# Mutating a minibinder against a Paenibacillus ESAT-6-like protein

The target was an ESAT-6-like protein from Paenibacillus, or possibly one domain of it.

Target sequence: MSRIIADIAALERAASHFAAAGQQLGQIAGEPQKRKASIEWSGRAEQKYSVAWNESERTLHRLTALASQMASQCQGVAEALRRADEEERRREREGR

Starting minibinder: MSAFEFLKKNGGSNTLEEFLSALAKVKDLLSRLIDAADDDDDDSEDLRKQLRSVMKQIDEIME

In silico complex, binder last:
């Protein structure tokens, strides 16, 4: 099986994107939560917003963790492909 | 072959599926929060801007 340099580059780009997304996701709950706490709510609107916000915050935390895990997995696969490609090229040179 | 296909082949498919499911749910919840923050004051506008920024970043992940 031959590896493609483009596949390694795509995985490294994906790892960078997931890592950046994880950092941004870690930030995004802070400002909306601060705004929520400072808003004077009517009772029914406050209840509807709080239920949806609690679900969003839990899901954002899960998404942040998944983004970090995806970043690590993409980088790990890219490293494995790079090593296997280097080993295949080394074998070609030695097998002459 | 895309990064997602490589993750599927190399044991990352459960994490990818969970990520995509959580991503879809967050986008739906954020849309509902933007609608809920429909006041005309500056605090609500800042909240909508932050929520829209998250939506844009999520879309960029899916490029």
């Amino acid at each position: 099986m031959s590896r493609i340099i483009a596949d390694i580059a795509a995985l490294e780009r994906a790892a960078s994107h997931f890592a950046a997304a994880g950092q941004q996701l870690g930030q995004i709950a802070g400002e909306p939560q601060k705004r929520k706490a400072s808003i004077e709510w009517s009772g029914r609107a406050e209840q509807k917003y709080s239920v949806a916000w609690n679900e969003s915050e839990r899901t954002l935390h899960r998404l942040t963790a998944l983004a970090s895990q995806m970043a690590s997995q993409c980088q790990g696969v890219a490293e494995a492909l790079r090593r296997a490609d280097e080993e295949e090229r080394r074998r070609e040179r030695e097998g002459r | 072959m895309s990064a997602f296909e490589f993750l599927k082949k190399n044991g990352g498919s459960n994490t990818l599926e969970e990520f995509l499911s959580a991503l879809a749910k967050v986008k739906d919840l954020l849309s509902r929060l933007i609608d809920a923050a429909d006041d005309d004051d500056d605090d609500s506008e800042d909240l909508r801007k932050q929520l829209r920024s998250v939506m844009k970043q999520i879309d960029e992940i899916m490029e």

All structures and binding effects here were computed, and none was measured.

## 1. A22L

With A22L, predicted binding held steady. The starting design had no reliable placement on the target, so there were no old contacts to compare. The new leucine, in binder helix 2, lay against target T59, R62 and L63, but that brought no clear benefit. The starting design remained the template, the best design so far and the basis for the next step.

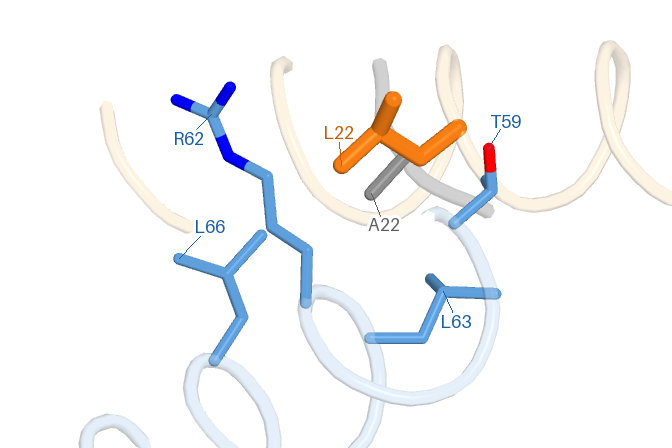
A22L beside target T59, R62, L63 and L66, with the old side chain in gray, the new one in orange and target residues in blue. These views use one predicted model apiece and draw its polar contacts as dashes; the text goes by what most predictions agree on, which may be fewer bonds.

## 2. S21K

Introducing S21K gave no real shift in predicted binding. A small polar residue in helix 2 became long and positively charged, but neither version settled into a trustworthy position, leaving no contacts to interpret. The mutation was dropped.

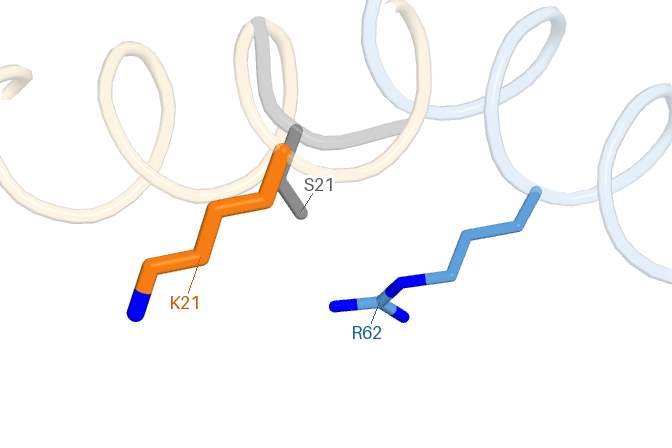
S21K on the binder, shown with target R62.

## 3. A36I

Once A36I was made, predicted recognition of the target improved greatly. Where the alanine version had no dependable pose, the isoleucine, late in helix 2, rested on target K48 and Y49. Its branched hydrocarbon probably reached the tyrosine ring and the nonpolar stem of the lysine in a way a methyl group could not. This design became the template.

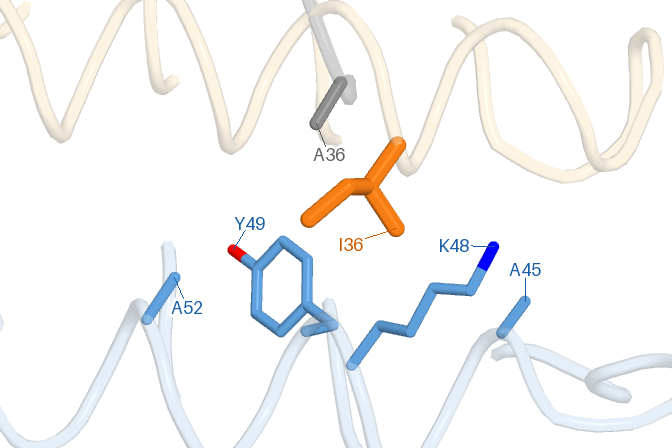
A36I with target A45, K48, Y49 and A52.

## 4. A3P, D43E and L47T

Honestly, the A3P, D43E and L47T mutant looked like a step backward in the predictions. In helix 1, binder A3 had touched target F18, and proline added A14 and H17. In helix 3, binder D43 had hydrogen-bonded to the backbone of target E40, whereas glutamate lay against that residue, bringing like charges together.

Binder L47 had nestled among target P32, R35, K36, I39, W41 and Y49, and threonine kept only Y49. Either repulsion or lost packing could have hurt, but this step could not separate the mutations. None was kept.

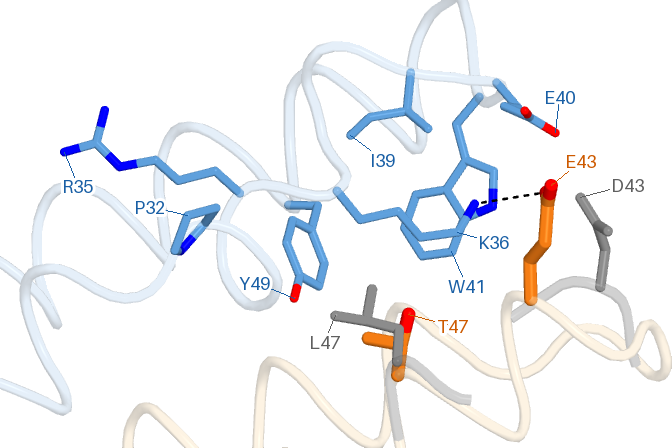
L47T and D43E with target P32, R35, K36, I39, E40, W41 and Y49.

## 5. L33E

With L33E, predicted binding weakened sharply. The helix 2 leucine had covered target Y49, A52 and W53, and the glutamate version could no longer be placed with confidence. The likely problem was the cost of pulling a charged carboxylate out of water and onto a largely nonpolar, aromatic patch. The template kept L33.

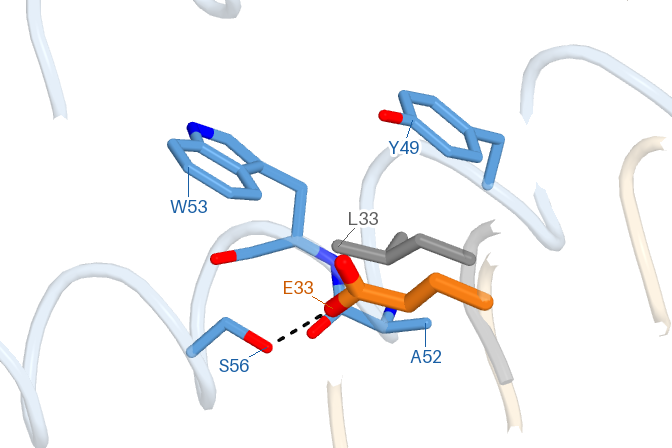
L33E with target Y49, A52, W53 and S56.

## 6. L47T

Introducing L47T alone gave a decline in predicted binding. Leucine had spanned the target's helical P32, R35, K36 and Y49 and its loop residues I39 and W41, while threonine merely grazed I39 and W41. Binder Q50, L51 and V54 also came away from target P32.

The shorter, more polar side chain apparently loosened this stretch of helix 3. L47T was thus harmful without its partners from step 4, although that did not show them to be harmless. L47 stayed.

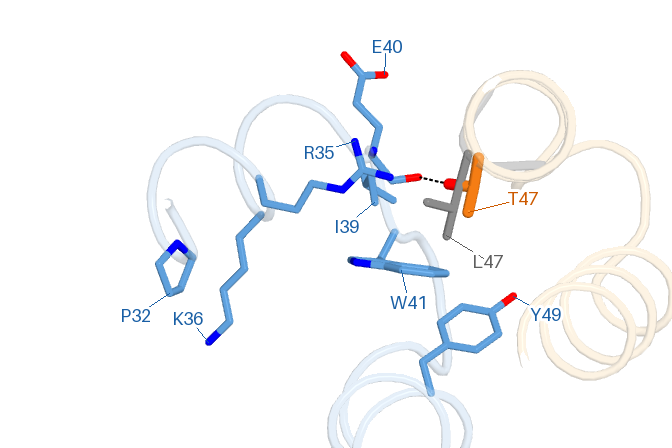
L47T with target P32, R35, K36, I39, E40, W41 and Y49.

## 7. L33F

When L33F was made, modelled recognition deteriorated badly. Leucine's fit against target Y49, A52 and W53 gave way to a complex with no reliable arrangement. Phenylalanine is hydrophobic too, so its wide, rigid ring was the more plausible problem: this site may have had little spare room. The template was unchanged.

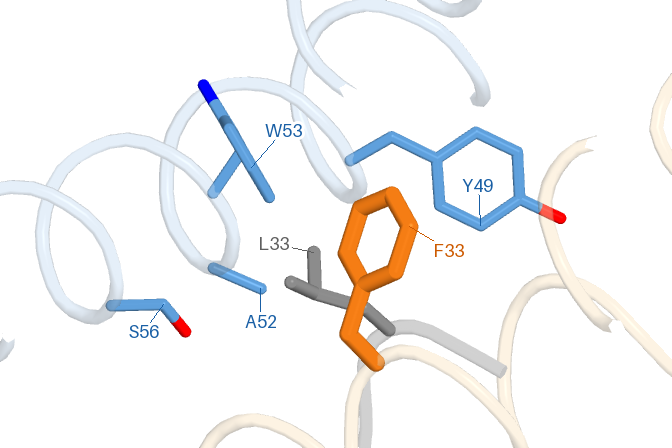
L33F beside target Y49, A52, W53 and S56.

## 8. F6L

Honestly, the F6L mutant looked like a wash for predicted binding. In helix 1, leucine met target D7 and L11 just as phenylalanine had, though binder L7 lost touch with target M70. An aliphatic side chain seemed able to do the ring's job here, but it offered no advantage and was not adopted.

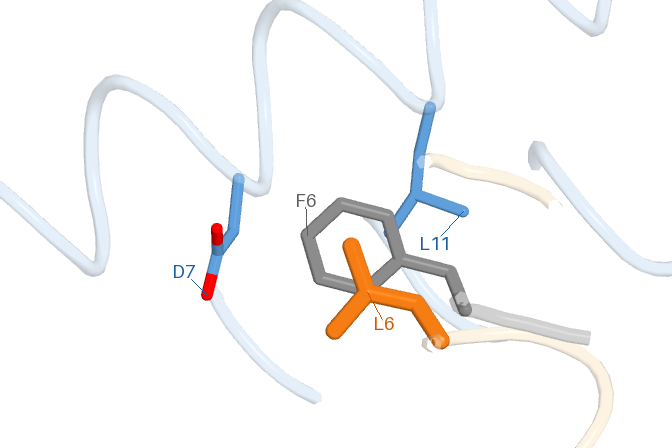
F6L with target D7 and L11.

## 9. F19K

With F19K, predicted binding weakened. The helix 2 phenylalanine had lain across target L63, L66, A67 and M70, and lysine reached only M70. Among other shifts, binder A22 and L23 both left target L63. A flexible chain with a charged tip was presumably a poor cover for such a broad hydrophobic surface, and F19 was retained.

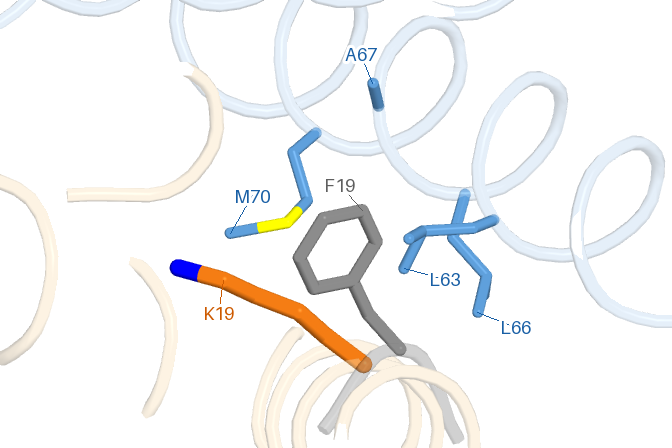
F19K with target L63, L66, A67 and M70.

## 10. K25R

Introducing K25R produced no appreciable change in computed binding. The helix 2 lysine had touched target E55 and T59 and formed a salt bridge with E55, while arginine kept only T59. That suggested the bridge was worth little, as is common for ion pairs open to water. The template kept its lysine.

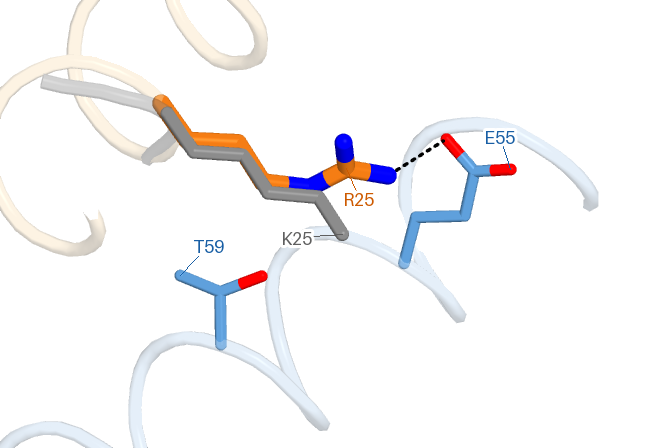
K25R beside target E55 and T59.

## 11. T15I, L29A and L33Q

When T15I, L29A and L33Q were made together, predicted recognition deteriorated severely, and no credible pose remained. All three sat in helix 2. Binder T15 had hydrogen-bonded to target Q73 and touched L66, Q69 and M70. Binder L29 had rested on target E55 and S56, and binder L33 on target Y49, A52 and W53.

The mutations removed a hydroxyl, shortened one leucine and replaced another with a polar residue all at once, so none could be blamed individually. The set was discarded.

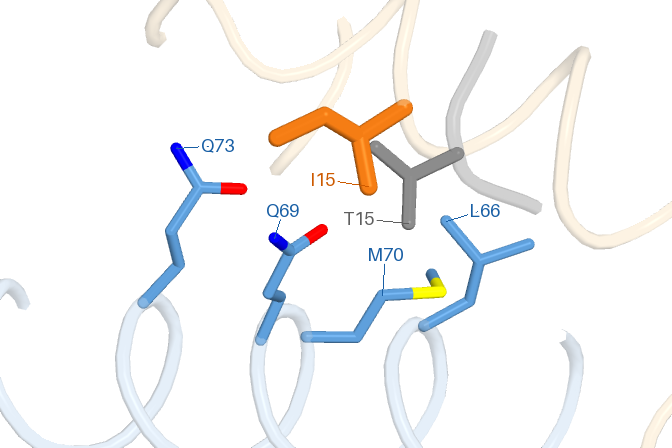
T15I with target L66, Q69, M70 and Q73.

## 12. G11V

Honestly, the G11V mutant looked like an improvement in predicted binding. Glycine, at the end of helix 1, had made no consistent contact, whereas valine reached target V77. Binder V26 also picked up target S56, and binder I36 picked up target A45. A small hydrophobic side chain probably claimed unused surface and helped seat helix 2. G11V joined A36I in the template.

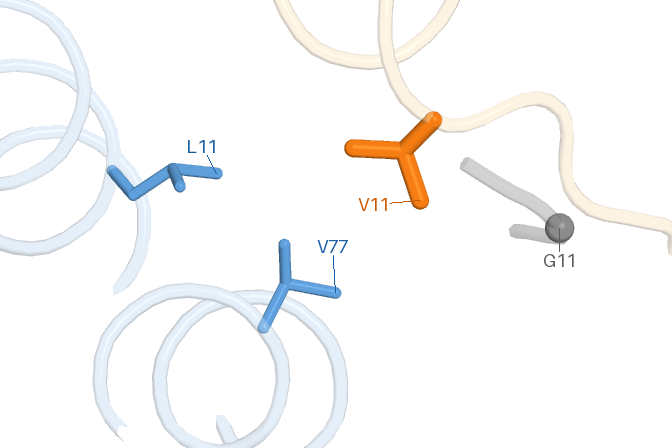
G11V with target L11 and V77, the old binder overlaid on the new pose.

## 13. F4I

With F4I, modelled binding weakened. The helix 1 phenylalanine had met target F18, but isoleucine found no lasting partner, perhaps because it lacked the ring's reach. Binder F19 gained target F18 and A67, while other contacts disappeared, including binder A3 with target A14 and binder L7 with target M70. F4 stayed.

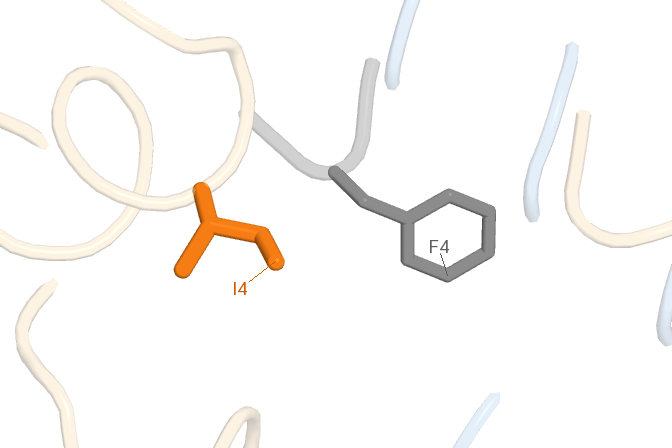
F4I with the old binder overlaid on the new pose and no target residue near enough to draw.

## 14. F6I, T15I and L33Q

Introducing F6I, T15I and L33Q left predicted binding about where it was. Binder I6 kept phenylalanine's contacts with target A10 and L11 and added A14. Binder I15 held on to target M70, traded L66 for Q69 and lost the hydrogen bond to Q73. Binder Q33 stayed on target A52 and W53 but left Y49.

T15I and L33Q had both been part of the collapse in step 11, which cast suspicion on L29A. That was only an inference, because G11V and F6I were also present this time. The template did not change.

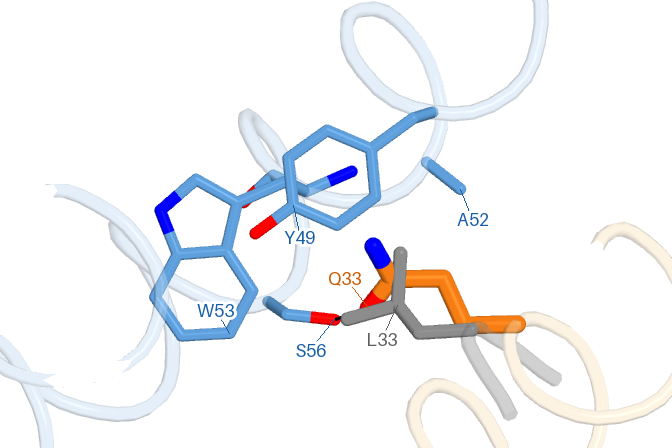
L33Q with target Y49, A52, W53 and S56.

## 15. V54W

Once V54W was made, predicted recognition fell steeply. The helix 3 valine had sat on target I28 and P32, yet the much larger tryptophan touched only I28. Contacts shifted in helix 2 as well, with binder F19 losing target L25 and binder K25 losing target E55. The indole was probably too bulky for the site and disturbed how the helices sat. V54 was retained.

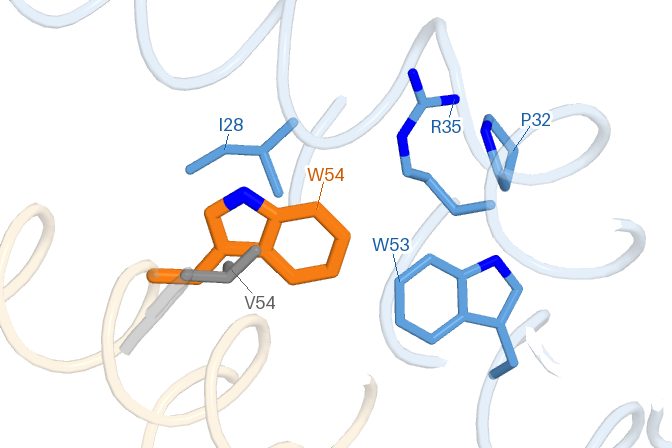
V54W with target I28, P32, R35 and W53.

## 16. A3R, D40Q and I61V

Honestly, the A3R, D40Q and I61V mutant looked like a gain in the predictions. Binder A3 had touched target A14, H17 and F18, while arginine only brushed H17. At the end of helix 2, binder D40 had contacted and hydrogen-bonded to target W41. Glutamine still lay against W41 but bonded instead to target S42, including its backbone. In helix 3, binder V61 preserved isoleucine's backbone hydrogen bond to target H17 and its contacts with A21 and L25, losing Q24.

The longer, neutral glutamine, which can both donate and accept hydrogen bonds, plausibly suited the target loop, but no variant isolated it. All three mutations entered the template.

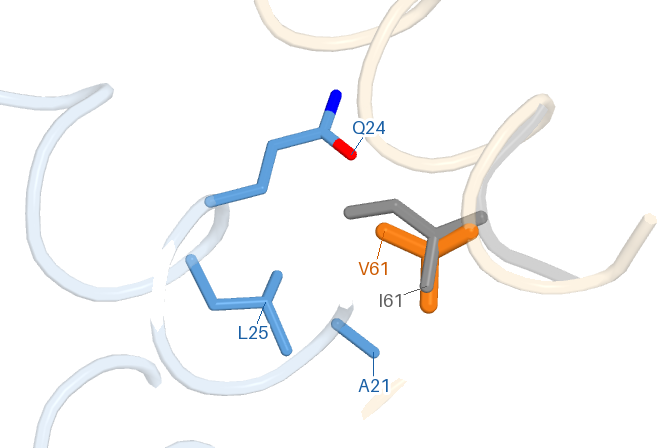
I61V with target A21, Q24 and L25.

## 17. L33Q

With L33Q alone, predicted binding held steady. Glutamine matched leucine's contacts with target Y49, A52 and W53 and added a hydrogen bond to target S56, which may have offset the cost of its polarity. The position seemed to accept a neutral, flexible side chain of roughly leucine's size, although glutamate and phenylalanine had been tried only on an earlier template. L33 stayed.

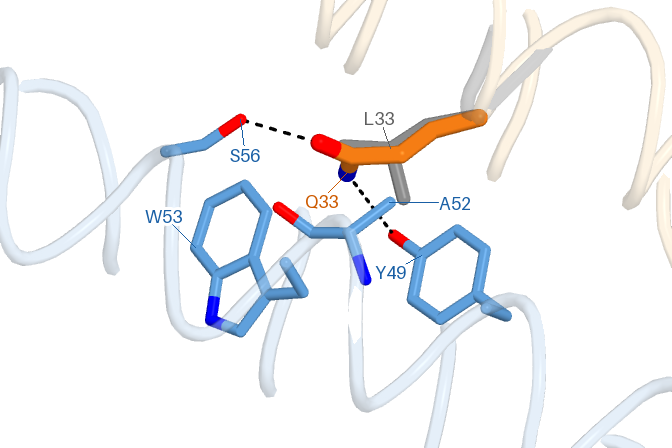
L33Q beside target Y49, A52, W53 and S56.

## 18. F6H

When F6H was made, computed recognition deteriorated sharply. Phenylalanine had covered target D7, A10 and L11, while histidine scarcely reached A10. Other helix 1 residues gained contacts, but distant binder Q40 lost its bond to the backbone of target S42. Leucine had been tolerated here, as had isoleucine in combination, so hydrophobicity seemed to matter more than having a ring. The mutation was dropped.

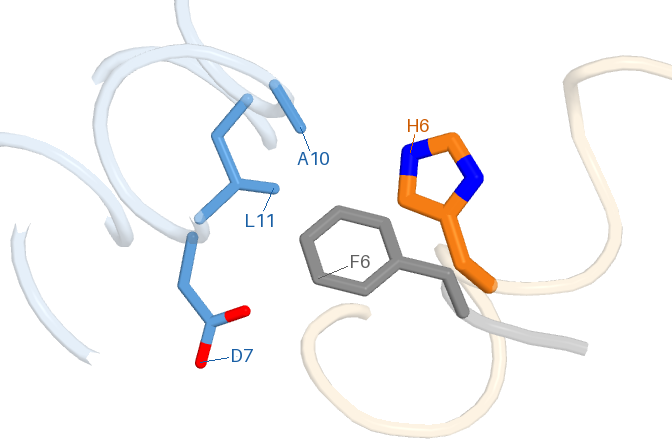
F6H with target D7, A10 and L11.

## The final design and what the predictions favored

The best design came from step 16. It carried A3R, G11V, A36I, D40Q and I61V, had a confidently modelled interface and was predicted to bind far better than the start.

Final minibinder: MSRFEFLKKNVGSNTLEEFLSALAKVKDLLSRLIDIADDQDDDSEDLRKQLRSVMKQIDEVME

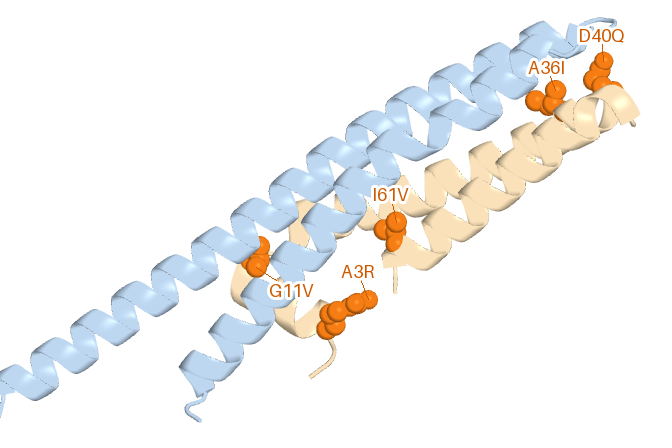
The whole final complex, with the target in pale blue, the binder in pale orange and side chains that differ from the start as orange spheres.

The predictions favored well-fitted hydrophobic side chains on all three binder helices. In helix 2, that meant isoleucine at 36 against target A45, K48 and Y49, phenylalanine at 19 on the patch around target L63, and leucine or glutamine at 33 beside target W53. Helix 3 did best with leucine at 47 near target I39 and W41 and a compact valine at 54 on target I28 and P32. Helix 1 benefited from a hydrophobic residue at 6 against target L11 and from valine at 11, which ended up against target Q73 and C74.

Glutamine at binder position 40, bonding to target S42, and leucine at binder position 29 had support only from combined mutations. Binder F4 was preferred over isoleucine, though its contact with target F18 was absent from the final model.

The predictions argued against charge on the nonpolar patches (F19K, L33E), extra bulk at apparently snug sites (L33F, V54W), and smaller, more polar replacements for hydrophobic anchors (L47T, F6H).